Side-chain swaps in a nanobody directed at UPF0102 protein FD145_541

The target is UPF0102 protein FD145_541, from the Cyanobacteriota/Melainabacteria group.

Target sequence: MGKESFQIGITGEIIAVEYLTQKGLSVIDRNFHSQQGEIDIIAKDGDIIVFVEVKYYSFRSYGSPLGSVRKSKRQSIIHAAQTFLYKKNLRQINCRFDVISIYRDSGGKTNIDYIKDAFYVN

Starting nanobody, numbered sequentially along its chain: EVQLVESGGGLVQPGGSLTLSCAASGFSISDYNMAWYRQAPGKKRELVAFILPDGDLIYMDSVKGRFTISRDNAKNSVYLQMNSLRAEDTAVYYCAAIPVNSLSKSWGQGTLVTVSS

Backbone model:
Amino acid sequence: MGKESFQIGITGEIIAVEYLTQKGLSVIDRNFHSQQGEIDIIAKDGDIIVFVEVKYYSFRSYGSPLGSVRKSKRQSIIHAAQTFLYKKNLRQINCRFDVISIYRDSGGKTNIDYIKDAFYVN
Amino acid sequence: EVQLVESGGGLVQPGGSLTLSCAASGFSISDYNMAWYRQAPGKKRELVAFILPDGDLIYMDSVKGRFTISRDNAKNSVYLQMNSLRAEDTAVYYCAAIPVNSLSKSWGQGTLVTVSS
């Protein structure tokens, strides 16, 4: 279960962590799980807690919308983020939800797109 | 035993080119994520370029368009072609082997690249 996701997740996680660190973020947790969902990377951007979803294309189609996250997945991430904040006793803290997409472009080259504030809590 | 030996480092002028080589033994590079990292004095080691087992190539923004990572499975070797070199590229360059299902990295001893007039 999840062997494709596990392999893609670990490789993508390494790349995303290095990318975020070079952008000045400080990674504070990885692969956080809750009953309602999971968060690939949790980082700090100054005083802001950043919850990051990593999307990686290994052998699917090119050119898919790479920054979008399905509504049900957003809710899952939001619930996991609330659990993290509760467990860490972090209240009234500025948060955001970012997406890193690792994808193959039309020329066959692999690229990284970093989308800050990719979605919000209502 | 996983072993990685980097070579090809040296002194080069800005705008110049250099090719780094990484010879691997004790494992097949075709089964691993292979990468180049670099460490400038007083800084943390940072990723430069990454090549996946399926051949996908990933470059950090600072080197994209200037550096090319490649591999030769028959020679069990990984290369870094560095073009349009800048002073900020001065660092010790390390080859890394990273199993596809692990966060651990195996490192070479590094090769020094100095970009200076």

All structures and shifts in binding described here are computed predictions, unconfirmed by measurement.

1. After V100Q/N101G, the binder shows a large predicted loss in affinity relative to the start, which remains the working design. In its CDR3 loop, Val100 originally rests against target Gln7, and Asn101 against target Phe6. The variant cannot be placed reliably on the target. A lost nonpolar contact or a more flexible loop could be responsible.

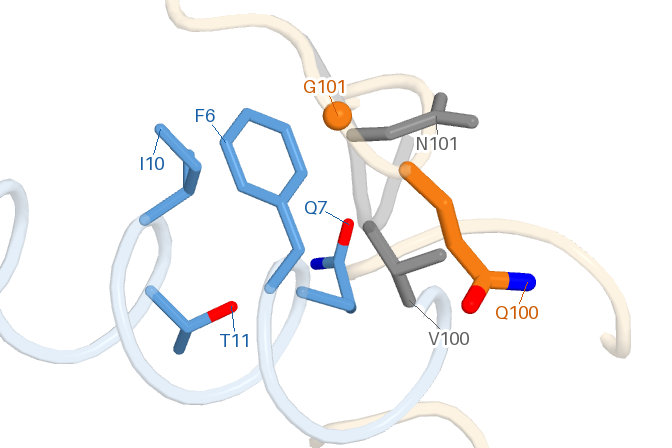
V100Q/N101G beside target Phe6, Gln7, Ile10 and Thr11, with old side chains gray, new ones orange and target residues blue. In every panel, a dashed line is a polar contact in that particular model; a bond that most other predictions lack is treated as absent in the text.

2. N33Q/V100N is expected to leave the binder holding the target far less tightly, and is dropped. Asn33 in CDR1 hydrogen-bonds to target Thr11 beforehand, but no dependable arrangement emerges afterward. The longer glutamine may misplace that bond, or polar asparagine may substitute poorly for valine beside target Gln7.

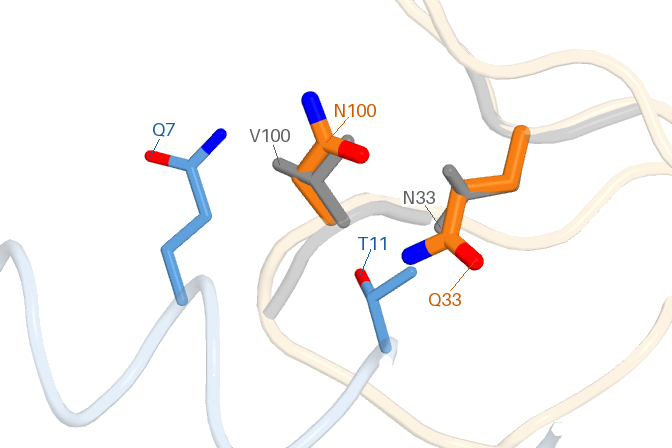
N33Q/V100N laid onto the earlier design's pose, with target Gln7 and Thr11.

3. In brief, the prediction for I58T/S102M is much worse, and neither swap is kept. Ile58 in CDR2 sits against target Ile15, Thr110 and Ile112, while Ser102 in CDR3 only grazes target Ile10 and Ile14. The new contacts are uncertain. Threonine may be too polar for its largely hydrophobic site, though the bulk of methionine could also interfere.

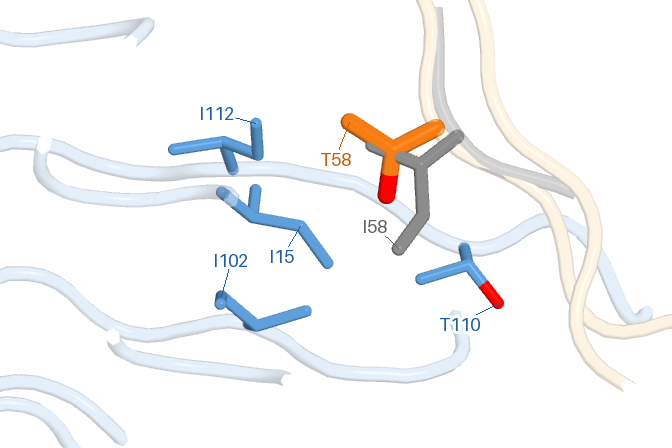
I58T superimposed on the earlier design's pose, among target Ile15, Ile102, Thr110 and Ile112.

4. The I58V/N101S form is modelled to grip the target far less tightly, so the start is retained. Valine removes just one carbon from the side chain facing target Ile15 and Ile112, and serine shortens the one facing target Phe6. Modest as both swaps look, the complex has no trustworthy geometry, and their effects cannot be separated.

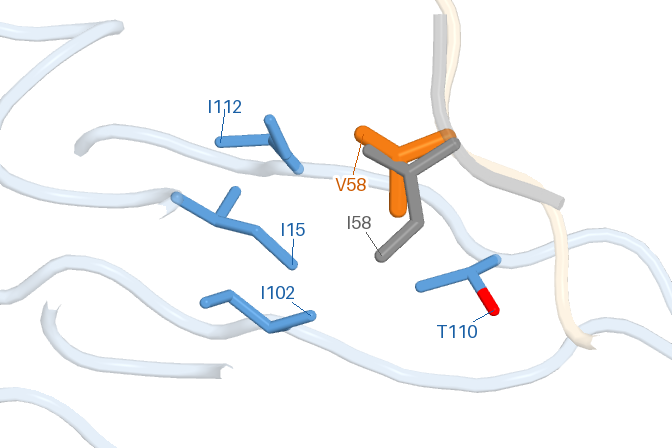
I58V with target Ile15, Ile102, Thr110 and Ile112.

5. Following L57R, the target is predicted to be bound better, and this variant becomes the working design. Leucine and arginine alike merely brush target Thr110 from CDR2, and binder Val100 loses its packing against target Gln7. The contacts do not explain the gain; a charged side chain may simply suit this peripheral position better.

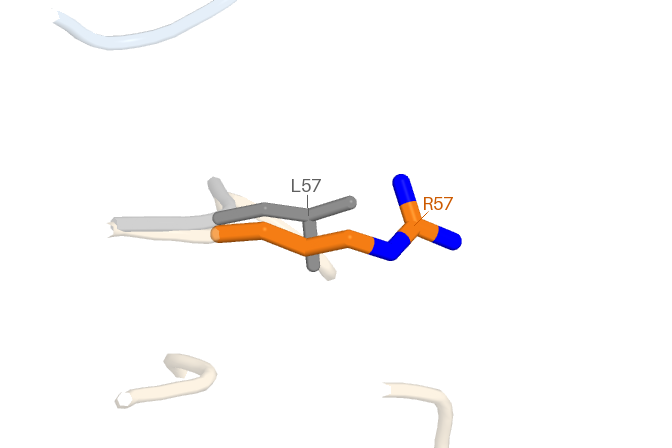
L57R, with no target residue near enough to be drawn.

6. After F50L/V100N, computed affinity falls far below that of the working design, which stands. Phe50 in CDR2 lies across target Thr11 and Ile15, whereas Val100 by now only skims target Ile10 and Thr11. The variant's placement is unresolved. Branched leucine may fit the helix surface poorly, but V100N also appears in design 2 and could be disturbing CDR3.

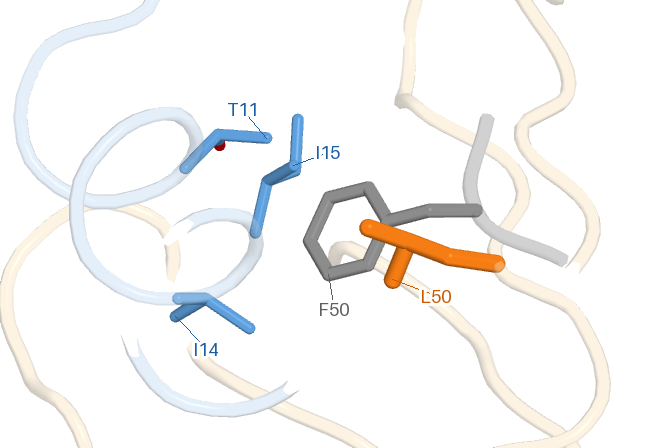
F50L facing target Thr11, Ile14 and Ile15.

7. D31T/F50M is expected to leave the binder holding the target more tightly, and both swaps are carried forward. Met50 keeps the contact with target Ile15 but gives up that with Thr11. Position 31 in CDR1 has no lasting contact before or after. Flexible methionine may settle better against the helix, although removing the charge of Asp31 could matter too.

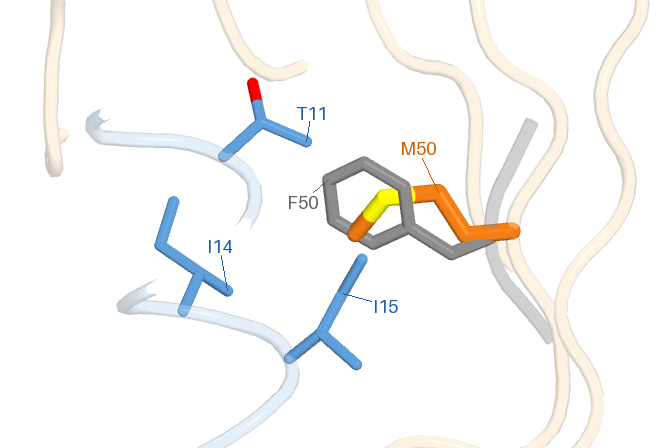
F50M facing target Thr11, Ile14 and Ile15.

8. The computed verdict on L52E is much worse, and leucine stays. Leu52 in CDR2 leans on target Thr11, and with glutamate there the binder has no well-defined position. This single swap suggests that the site resists a negative charge, probably because a carboxylate must shed water to occupy it.

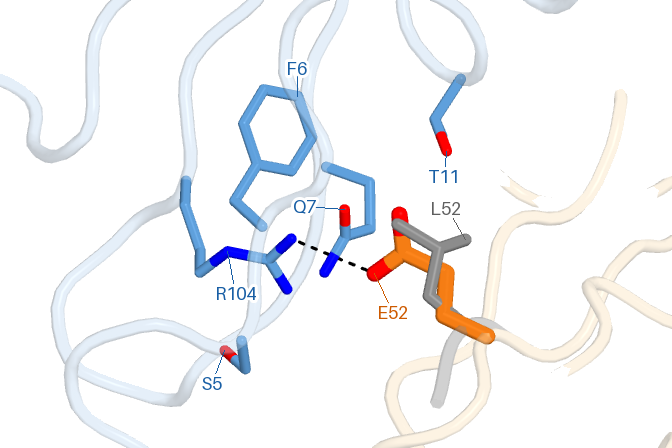
L52E near target Ser5, Phe6, Gln7, Thr11 and Arg104.

9. The R57T/N101G form is predicted to grip the target less tightly than the working design, and is set aside. Thr57 turns a glancing contact with target Thr110 into a hydrogen bond between backbones, while Gly101, like asparagine, hardly reaches target Ile10. These contacts do not account for the decline, which may reflect the lost positive charge or a looser CDR3.

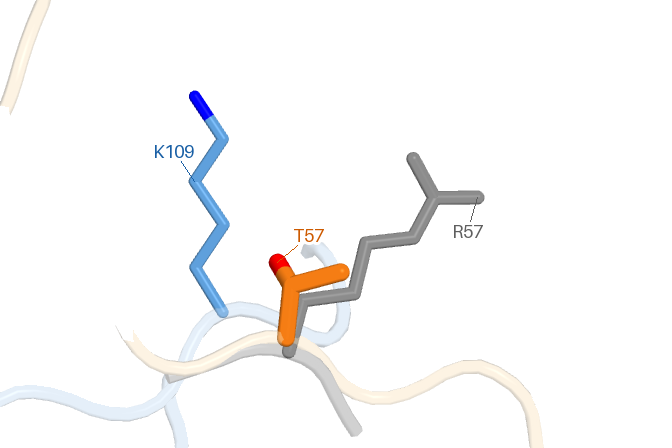
R57T beside target Lys109.

10. Following D56N/I58P, the target is modelled to be bound better, and both swaps join the working design. In CDR2, Asn56 trades aspartate's salt bridge to target Arg104 for hydrogen bonds to target Tyr56 and Thr110, also nestling against the latter. Pro58 retains the contacts with target Ile15, Thr110 and Ile112. Nearby, binder Leu52 gains packing and Asp54 a hydrogen bond with target Tyr56, and binder Gly55 gains a backbone hydrogen bond to target Arg104. Proline may stiffen the backbone in a shape that supports this network, but neither swap can be credited alone.

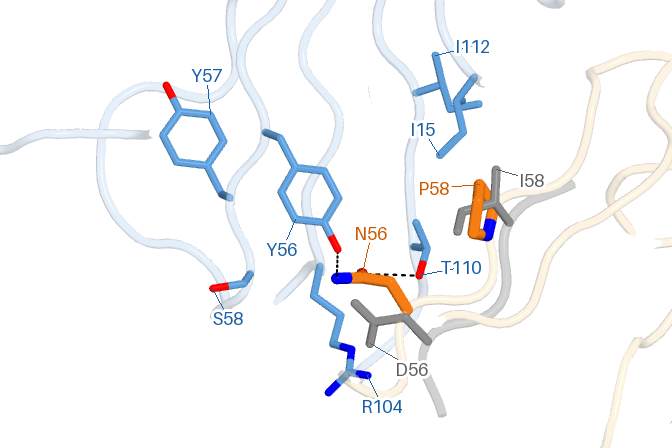
D56N/I58P with target Ile15, Tyr56, Arg104, Thr110 and Ile112.

11. After D54V/P58W, the binder shows a steep predicted loss in affinity, and the pair is discarded. Valine cannot reproduce the side-chain hydrogen bond from Asp54 in CDR2 to target Tyr56, and tryptophan probably overfills the space that Pro58 occupies beside target Ile15 and Ile112. There is no reliable structure to confirm such crowding.

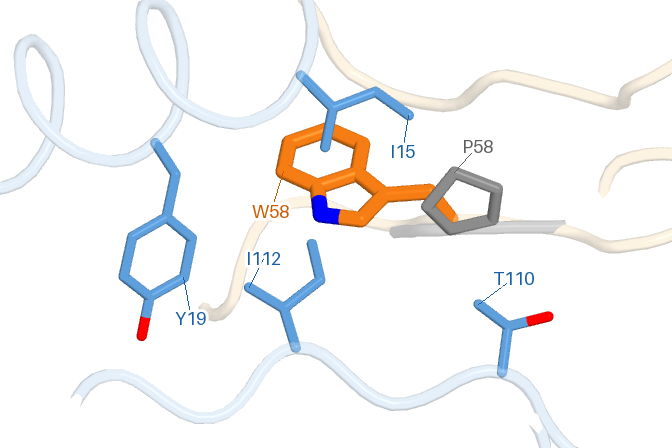
P58W laid onto the earlier design's pose, among target Ile15, Tyr19, Thr110 and Ile112.

12. D54V/N56L is expected to leave binding about as tight as in the working design, which is kept. Val54 retains a backbone hydrogen bond to target Arg104 but loses the bond to target Tyr56. Leu56 replaces asparagine's hydrogen bonds with packing against target Tyr56, Arg104 and Thr110, while binder Leu52 and Gly55 lose the contacts gained in design 10. Added packing apparently offsets these losses. Tolerance of Val54 here also points to tryptophan as the likelier problem in design 11.

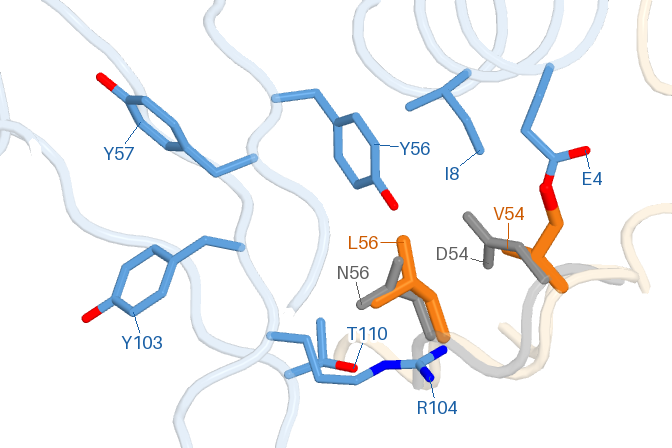
D54V/N56L near target Tyr56, Tyr57, Tyr103, Arg104 and Thr110.

13. Put briefly, R57Y/N101H is predicted to be far worse, and is not retained. Beforehand, Arg57 makes a backbone hydrogen bond to target Thr110, and Asn101 scarcely meets target Ile10. The variant gives no credible complex, so contacts offer little explanation. As in design 9, the positive charge at 57 and the asparagine at 101 disappear together, and either may matter.

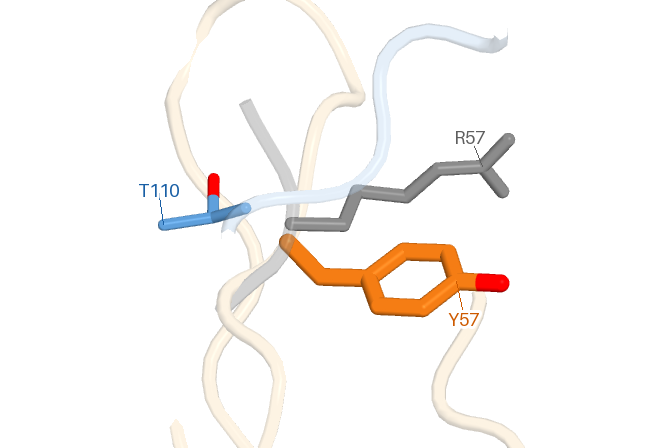
R57Y beside target Thr110.

14. The N56D/L103W form is computed to grip the target about as tightly as the working design, and does not replace it. Asp56 bonds to target Tyr56 and regains the salt bridge with Arg104, but releases Thr110. The hydrogen bonds from binder Asp54 to target Tyr56 and from binder Gly55 to target Arg104 also go. In CDR3, Trp103 keeps leucine's contacts with target Ile10 and Ile14 and extends to Glu13, Val17 and Arg30. The gains and losses may cancel, or each may be small.

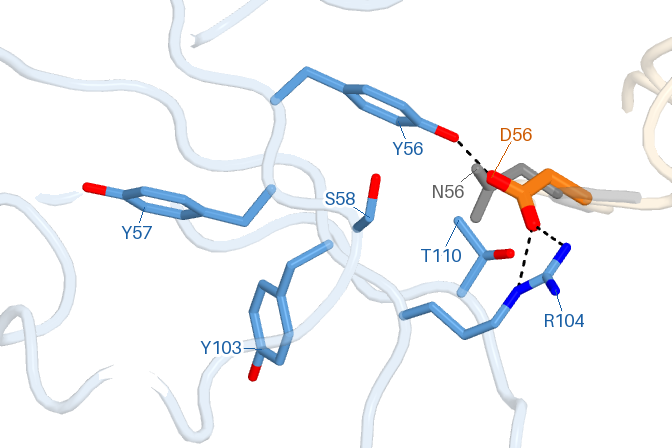
N56D with target Tyr56, Tyr57, Ser58, Tyr103, Arg104 and Thr110.

15. Following R57K, the target is predicted to be bound about as well as by the working design, so arginine stays. Lysine preserves the backbone hydrogen bond to target Thr110. It also preserves a long, positively charged side chain, which may be what this position prefers.

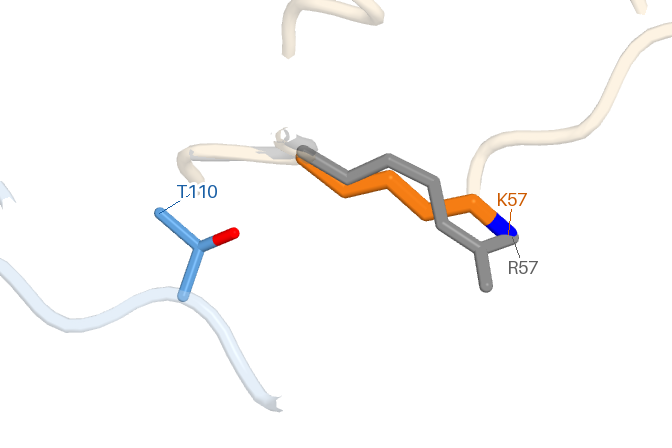
R57K beside target Thr110.

16. After N56D/L103R, the binder shows approximate parity in predicted affinity with the working design, which is unchanged. Asp56 and its neighbours make the same exchanges as in design 14. Arg103 still lies against target Ile14, loses Ile10 and forms a salt bridge with target Glu13. It also approaches the like charge of target Arg30, which may offset that attraction.

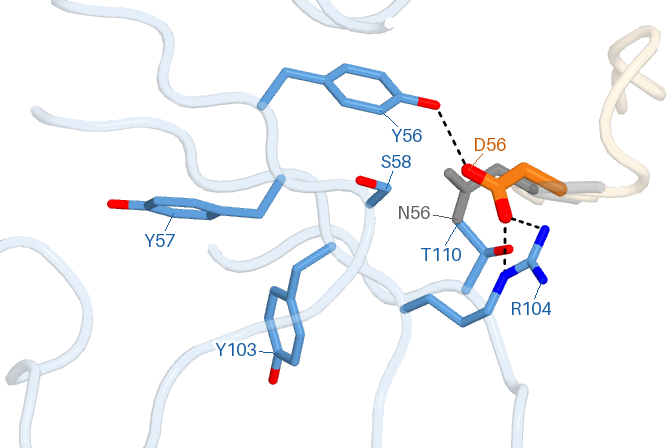
N56D among target Tyr56, Tyr57, Ser58, Tyr103, Arg104 and Thr110.

The best of the series is design 10. It carries D31T/F50M/D56N/L57R/I58P, is predicted to bind far better than the start, and has a confidently modelled interface.

Final sequence: EVQLVESGGGLVQPGGSLTLSCAASGFSISTYNMAWYRQAPGKKRELVAMILPDGNRPYMDSVKGRFTISRDNAKNSVYLQMNSLRAEDTAVYYCAAIPVNSLSKSWGQGTLVTVSS

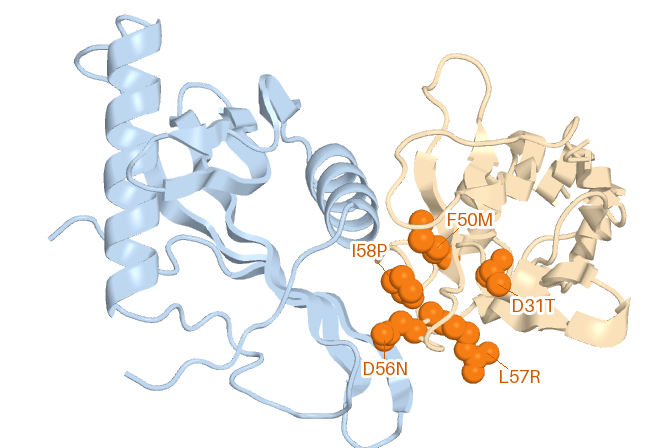
The whole final complex, with the target pale blue, the binder pale orange and side chains that differ from the start as orange spheres.

The predictions favor a binder whose CDR2 spans the target's Thr11–Ile15 helix face and the neighbouring strands. They favor moderately sized nonpolar side chains there: Met50 against target Ile15, Leu52 against target Thr11 and Tyr56, and Pro58 among target Ile15, Thr110 and Ile112. Binder positions 54 and 56 can meet target Tyr56, Arg104 and Thr110 as either a hydrogen-bonding Asp/Asn pair or a nonpolar Val/Leu pair, and position 57 does best with arginine or lysine. Leucine suffices at binder position 103, over target Ile10 and Ile14.

Around this core, binder Asn33 hydrogen-bonds to target Thr11. The framework, never varied here, also shares in the interface: Glu46, Leu47, Met60 and Asp61 line target Glu18, Tyr19, Gln22 and Lys23, and Lys64 bonds to target Asn111.

The clearest thing to avoid is glutamate at binder position 52. On the weaker evidence of paired swaps, the predictions also disfavor tryptophan, threonine or valine at 58, glutamine at 33, leucine at 50, and replacing Val100 or Asn101, however slight their contacts appear.